# Designing a minibinder against a DUF3127 protein

The target is a DUF3127 domain-containing protein from Rikenellaceae, possibly a single domain of it. Its site lies mostly on beta strands, which present aliphatic and aromatic side chains alongside arginines. The binder has 66 residues, with two helices joined by a loop. All structures and changes in binding described here are predictions, not measurements.

Target sequence: MEFEGIVYKVLPVVKGTSQRGEWVKQEVVFELPGEFNRKLCVGFWGDKAQDAGNLKPGEKVSVSINLESREYNGRWYTEARAWRLTRQAAQPAAAPMPDMPPFAEEEPYANDPADDLPF

Starting binder: SEEARRELEKEKAENQRIMDNIREEIAQREAGDEEPAGGLSIEQLKILLDFAISYQKKLKAAIAAA

Backbone model:
């Protein structure tokens, strides 16, 4: 399946070694089109991780994903795994340097450890 | 063609299974069990479910056209 998104954040790459050799995973958070700026974390593995590592915040891309469900300790975990990344042909990066805080942050609640109604 | 339709039916069946697994994962988390040690948030799972639902509609349309 396929979606269009705007690169919101490129997370730190993760590397490791398994019985099958070395692996690399690049997670990228995308901002989805729509009325609410929803965010989706997508994993890129192997050669796709290298392509994803070159992404910059603000780029508009098309991402083809597979959904994978795995069982662990009696629970299901579902992840999006990318298998194709297509950049827009036009130069999207005329965007100004962003000074905005990460959109994933909600309003600060520094005084209240409980999820109560602040005034 | 028959081969194209058979591949689309296979893809539809697999996508349905994924949708069912996502729904179960969401239901378990909404039931207030302990927090998962990893995985996607409920909000992200709902996004993936919406994608899978939209993809299922595309598969059904493609099968009907095949």
């Amino acid at each position: 399946m396929e979606f269009e998104g705007i690169v919101y954040k490129v997370l730190p790459v993760v590397k490791g070694t398994s019985q099958r050799g070395e692996w690399v995973k690049q997670e990228v958070v995308f901002e989805l089109p729509g009325e609410f700026n929803r965010k989706l974390c997508v994993g890129f593995w192997g050669d796709k991780a290298q392509d994803a590592g070159n992404l910059k915040p603000g780029e508009k891309v098309s991402v083809s994903i597979n959904l994978e469900s795995r069982e662990y300790n009696g629970r299901w975990y579902t992840e999006a795994r990318a298998w194709r990344l297509t950049r827009q042909a036009a130069q999207p990066a005329a965007a100004p340097m962003p000074d905005m805080p990460p959109f994933a942050e909600e309003e600060p609640y520094a005084n209240d450890p409980a999820d109560d109604l602040p005034f | 063609s028959e081969e194209a339709r058979r591949e689309l039916e296979k893809e539809k069946a697999e996508n349905q299974r994924i949708m069912d697994n996502i729904r179960e994962e969401i239901a378990q988390r909404e039931a207030g069990d302990e927090e998962p040690a990893g995985g996607l948030s409920i909000e992200q799972l709902k996004i993936l479910l919406d994608f899978a639902i939209s993809y299922q509609k595309k598969l059904k349309a493609a099968i009907a056209a095949a």

Swaps are always in the binder. Each design is built on and compared with the baseline, the best design so far, and its swaps carry forward only if it becomes the new baseline.

## 1. E34M+I47F

Loop residue E34 grazes target R75, while I47 in helix 2 rests against target L32, R38 and L40. What do methionine and phenylalanine do here?

The pair is predicted to be very damaging. No reliable pose emerges, so contacts cannot explain the loss, though the ring may be too bulky.

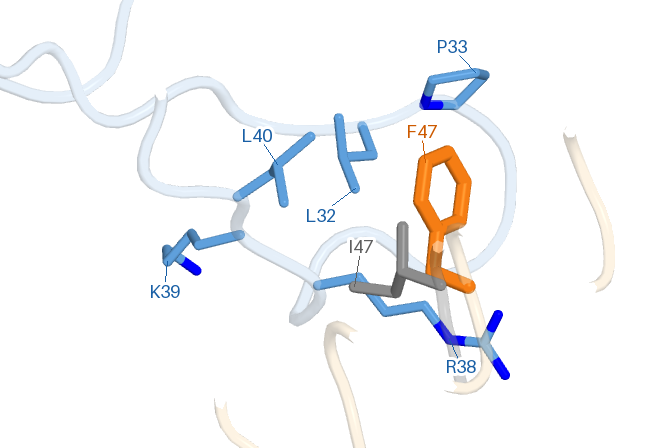
I47F near target L32, R38 and L40, with the old side chain gray, the new one orange and target residues blue. Here and below, any dashes link polar atoms that lie close in one sampled model; only those that persist from model to model count as bonds in the text.

## 2. E9K+Q28R

In helix 1, E9 has no stable contact and Q28 brushes target R75 and W76. What if both become positively charged?

This design is predicted to bind much more tightly and becomes the baseline. R28 lies against target R75 and hydrogen-bonds to the target's W76 backbone, while binder N21 gains a hydrogen bond to target S69. Arginines can stack despite their like charges, so these contacts plausibly outweigh repulsion, although E9K may also contribute.

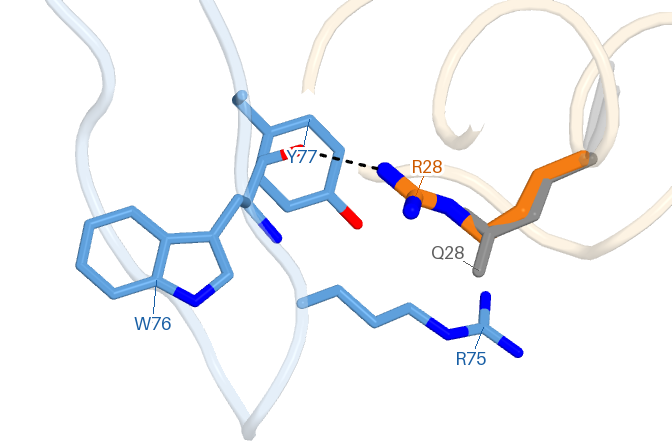
Q28R near target R75 and W76, with the old binder overlaid on the new pose.

## 3. R17F+R28D

R17 has no regular partner, and R28 engages target R75 and W76. How do an aromatic ring and a reversed charge fare?

The predicted effect is strongly negative. F17 meets target W76 and D28 forms a salt bridge with target R75, but the backbone hydrogen bond disappears. Charge pairing may be a poor substitute for arginine's reach.

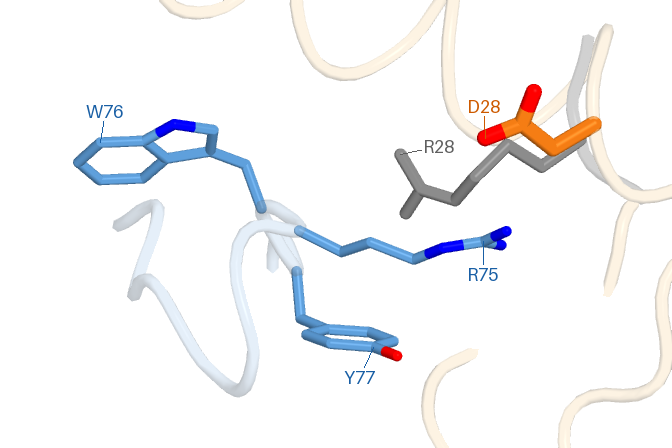
R28D beside target R75, W76 and Y77.

## 4. K10R+F51L

K10 makes no lasting contact, whereas F51 in helix 2 nestles among target M1, F3, L40 and I65. What follows when each keeps its chemical class?

The swaps are predicted to weaken binding greatly. L51 retains only target F3, and the pose shifts. Leucine probably covers too little of this hydrophobic patch.

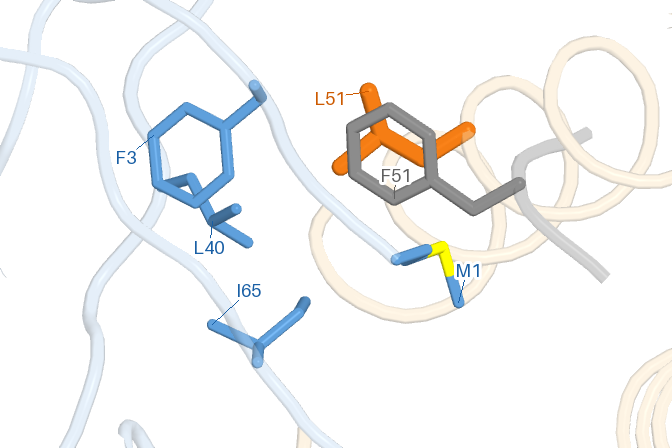
F51L among target M1, F3, L40 and I65.

## 5. R28K+E34Q

R28 bonds to the target's W76 backbone and leans on target R75, which E34 only skims. What happens with lysine and glutamine?

The design is predicted to bind far more weakly. The Q34 backbone hydrogen-bonds to target R75, but K28 merely brushes target G74. This suggests that position 28 needs arginine's flat guanidinium group more than its charge.

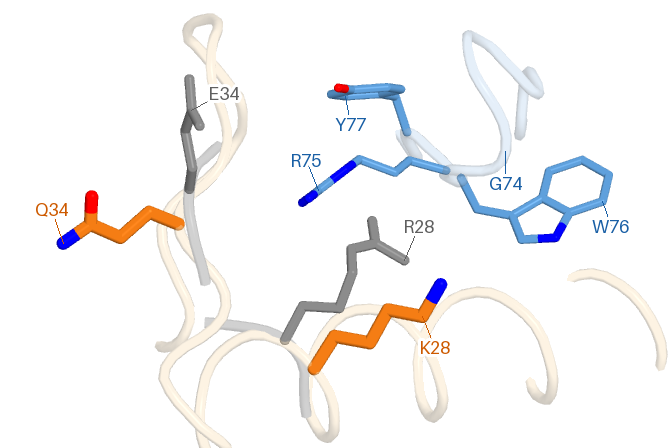
R28K+E34Q near target G74, R75 and W76.

## 6. I47A+F51E+K60F

I47 and F51 cover target residues including F3, L32, L40 and I65, while K60 has no stable partner. What does replacing all three do?

It is predicted to diminish binding sharply. The binder shifts, with A47 touching only target R38 and E51 lying against target F3, L32 and P33. Lost hydrophobic bulk and a charge on nonpolar surface are likely causes.

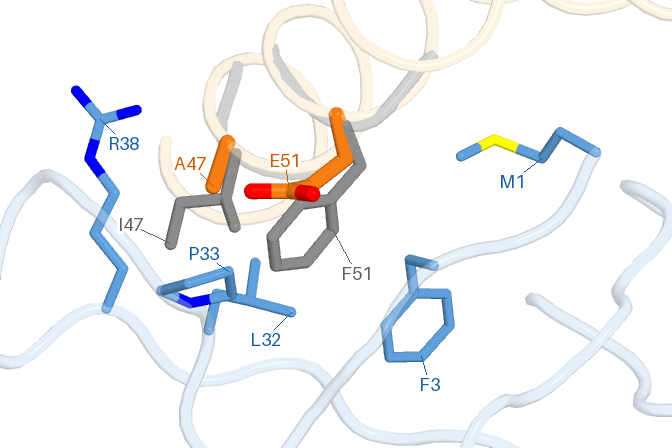
I47A+F51E near target F3, L32 and R38, with the old binder overlaid.

## 7. R28Q+L40H+I47E

R28 engages target R75 and W76, the binder's loop residue L40 grazes target C41, T78 and E79, and I47 contacts target L32, R38 and L40. How do these polar replacements fare?

Together they are predicted to be highly damaging. Q28 and H40 make only glancing contacts, and E47 lies against target R38 and K39. The pose shifts, and both Q28 and Q44 lack the baseline's hydrogen bonds to the target backbone, so several losses probably add up.

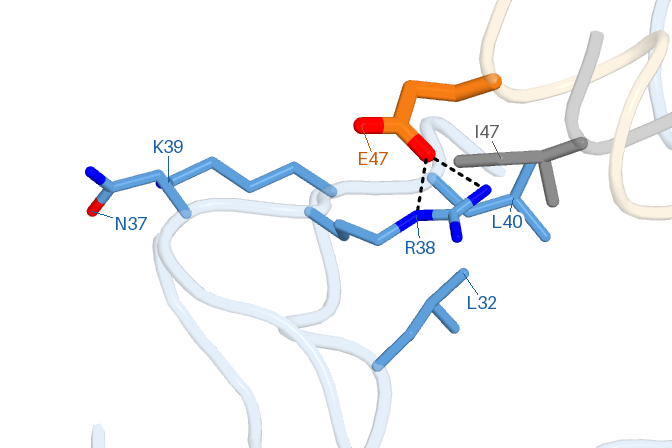
I47E near target L32, R38, K39 and L40.

## 8. E14D+N21S+Y55F

E14 lacks a steady contact, N21 hydrogen-bonds to target S69 and touches target W76, and Y55 rests on target M1. What comes of trimming each?

The predicted effect is large and negative. F55 still meets target M1, but S21 scarcely reaches the target, and Q44 loses its bond to target C41. Serine's shortness is a plausible cause, though it is not isolated.

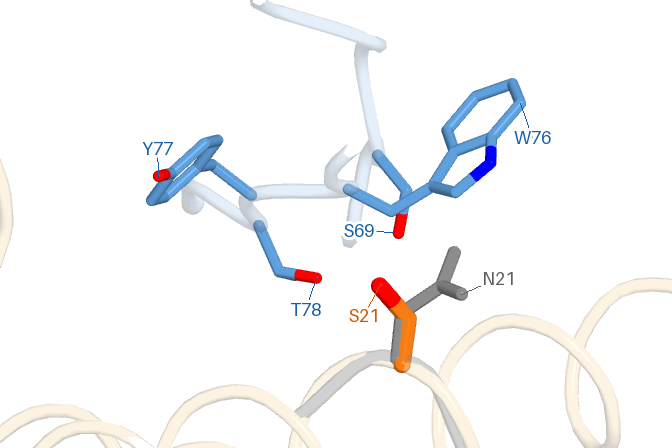
N21S near target S69, W76 and T78, with the old binder overlaid.

## 9. I47V+L48F

I47 touches target L32, R38 and L40, and L48 touches target L40, L67, T78 and E79. What if one shrinks and the other grows?

The combination is predicted to weaken binding substantially. V47 keeps only target L40. F48 meets target L40, I65, L67 and A80, while binder F51 loses target I65, suggesting that the new ring crowds its neighbor.

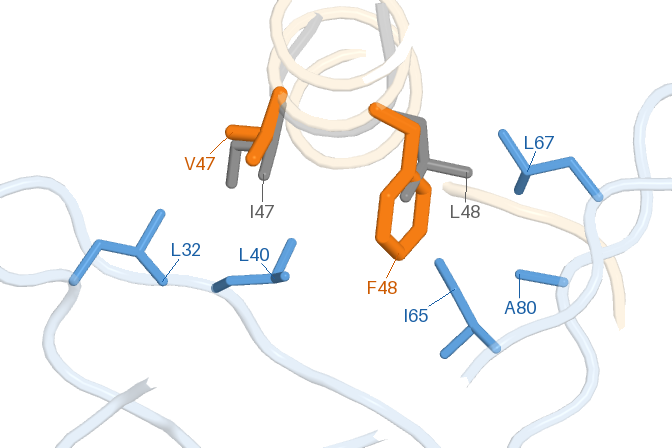
I47V+L48F near target L40, I65 and L67, with the old binder overlaid.

## 10. E35I+F51V

Loop residue E35 forms a salt bridge with target R75 and a hydrogen bond with target Y77, while F51 covers the patch around target F3. What do two branched side chains do?

They are predicted to be severely damaging. I35 has no stable contact, V51 keeps only target M1 and F3, and the pose moves. As with leucine, incomplete coverage at 51 is a likely reason.

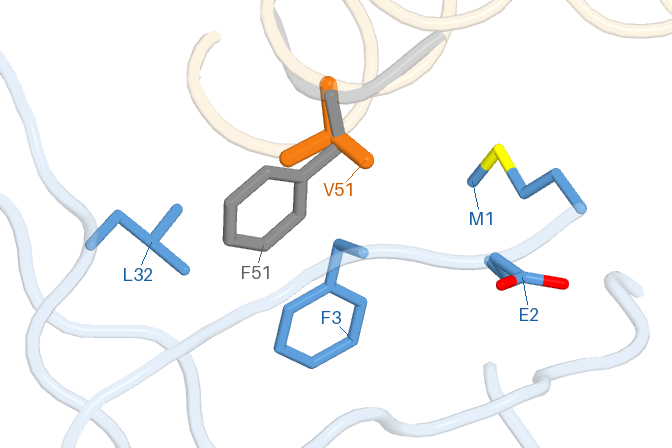
F51V near target M1, F3 and L32, with the old binder overlaid.

## 11. K12I+L40I

K12 has no regular partner, and binder L40 skims target C41, T78 and E79. How does isoleucine fare at both?

The design is predicted to bind more weakly. I40 still grazes target T78 and E79, while binder L48 loses target T78. These small changes do not clearly explain the result.

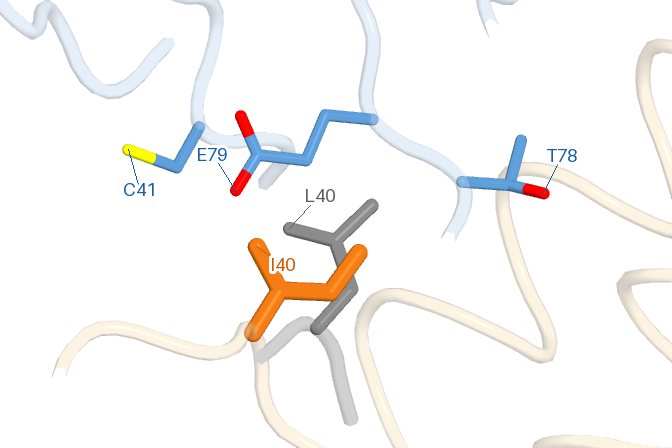
Binder L40I beside target C41, T78 and E79.

## 12. E3R+D33E+E35P

E3 makes no lasting contact. In the loop, D33 and E35 both pair with target R75, and E35 also bonds to target Y77. What do these three swaps bring?

They are predicted to boost binding and join the baseline. E33 keeps its salt bridge, while R3 and P35 have no stable partners. Contacts do not explain the gain, though proline may stiffen the loop. E35 appears dispensable, which points further toward F51V in design 10.

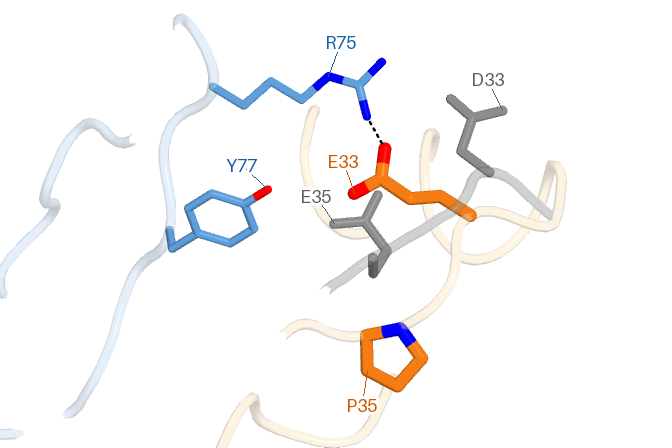
D33E+E35P near target R75 and Y77.

## 13. R28K+F51L

R28 engages target R75 and W76, and F51 spans target M1, F3, L40 and I65. What happens when these previously tried swaps are paired?

They are predicted to diminish binding greatly. K28 has no steady contact and L51 reaches only target F3, supporting the inference that they drove the losses in designs 4 and 5.

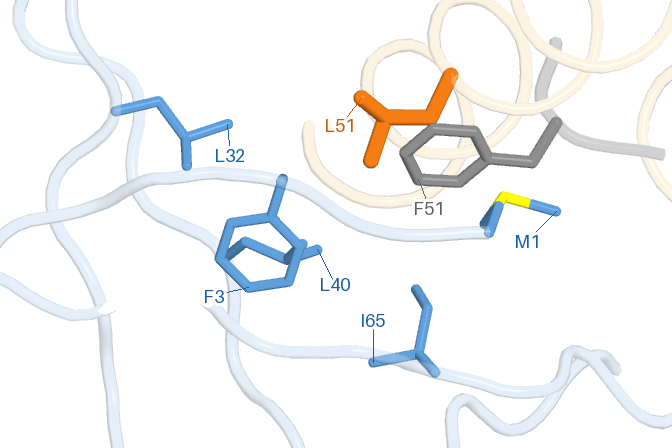
F51L near target M1, F3, L40 and I65.

## 14. E2L+G39A

Neither E2 in helix 1 nor G39 in the loop consistently touches the target. What is the effect of nonpolar side chains here?

The pair is predicted to strengthen binding and enters the baseline. A39 brushes target Y77 and binder P36 gains target Y72, although F51 loses target L40. Alanine may steady the loop, but a contribution from L2 cannot be excluded.

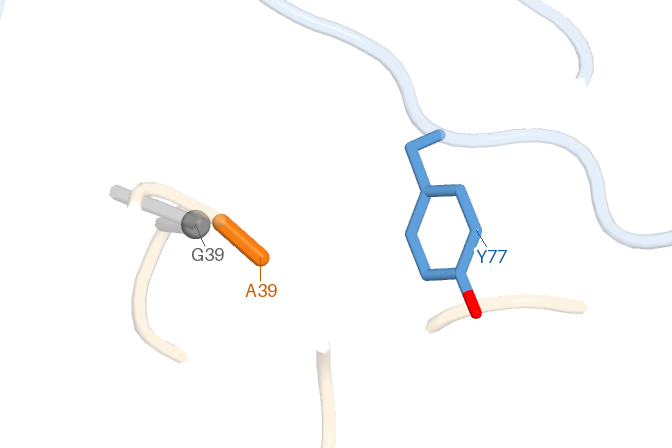
G39A beside target Y77, with the old binder overlaid.

## 15. Q44E+F51A

Q44 in helix 2 touches target L40 and bonds to the target's C41 backbone, while F51 now contacts target F3 and I65. How do glutamate and alanine compare?

The predicted effect is heavily negative. E44 preserves both contacts, but A51 only grazes target M1 and the binder shifts. The missing ring is the likelier cause.

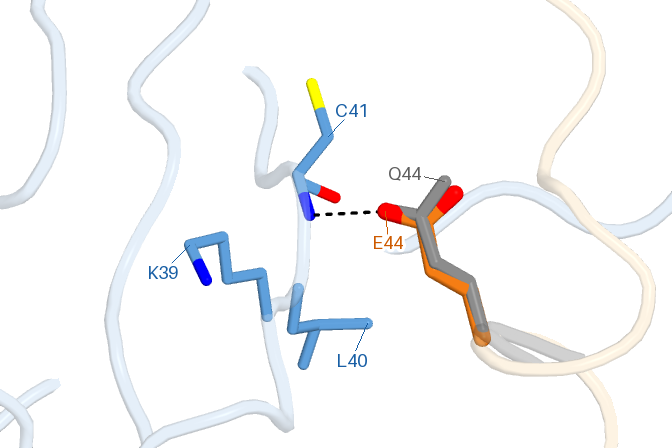
Q44E beside target K39, L40 and C41.

## 16. E25K+D50N

E25 in helix 1 touches target Y77 and bonds to the target's T78 backbone, and D50 in helix 2 pairs with target R38. What follows from replacing both acids?

The design is predicted to bind much more weakly. Its pose is too uncertain to assign contacts. N50 cannot form a salt bridge, and K25 may be unable to replace glutamate's hydrogen bond.

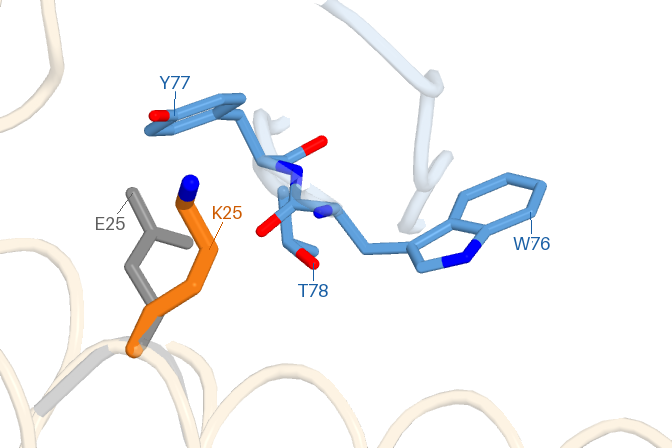
E25K near target W76, Y77 and T78, with the variant laid onto the baseline's pose.

## 17. R28Q+L45I+A52G

R28 engages target R75 and W76. In helix 2, L45 skims target T78, and A52 skims target M1 and L67. How does this trio fare?

It is predicted to be damaging. Q28 still lies against target R75 but lacks the backbone hydrogen bond, while I45 and G52 keep their faint contacts. The lost bond may be responsible, and glycine may also loosen the helix.

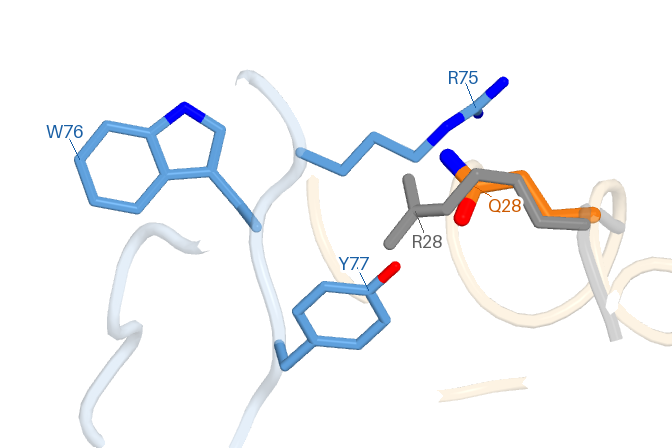
R28Q beside target R75, W76 and Y77.

## What this target wants

Design 14 is the best overall, carrying E2L+E3R+E9K+Q28R+D33E+E35P+G39A. It is predicted to bind far more tightly than the starting binder, with a confidently modelled interface.

Final binder: SLRARRELKKEKAENQRIMDNIREEIARREAGEEPPAGALSIEQLKILLDFAISYQKKLKAAIAAA

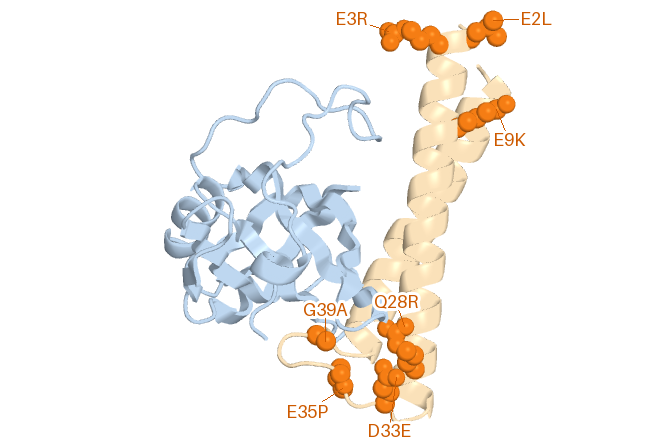
The final complex, with the target pale blue, the binder pale orange and side chains that differ from the start as orange spheres.

On helix 2, the predictions favor hydrophobic I47, L48 and an aromatic F51 over target F3, L32, L40, I65 and L67. Around them, Q44 bonds to the target's C41 backbone, D50 pairs with target R38, and Y55 covers target M1.

On helix 1, they favor polar side chains with enough reach to form hydrogen bonds: N21 to target S69, and E25 and R28 to the target backbone at T78 and W76, respectively. I18 and I22 add nonpolar contacts but were never varied. In the loop, they favor an acid at 33 facing target R75, and possibly the stiffening from P35 and A39.

Because every swap came with others, individual roles remain inferences. Within that limit, the predictions argue against removing the ring at 51, resizing or charging 47, enlarging 48, shortening 21, replacing the acids at 25 and 50 together, or trading arginine at 28 for lysine, glutamine or aspartate.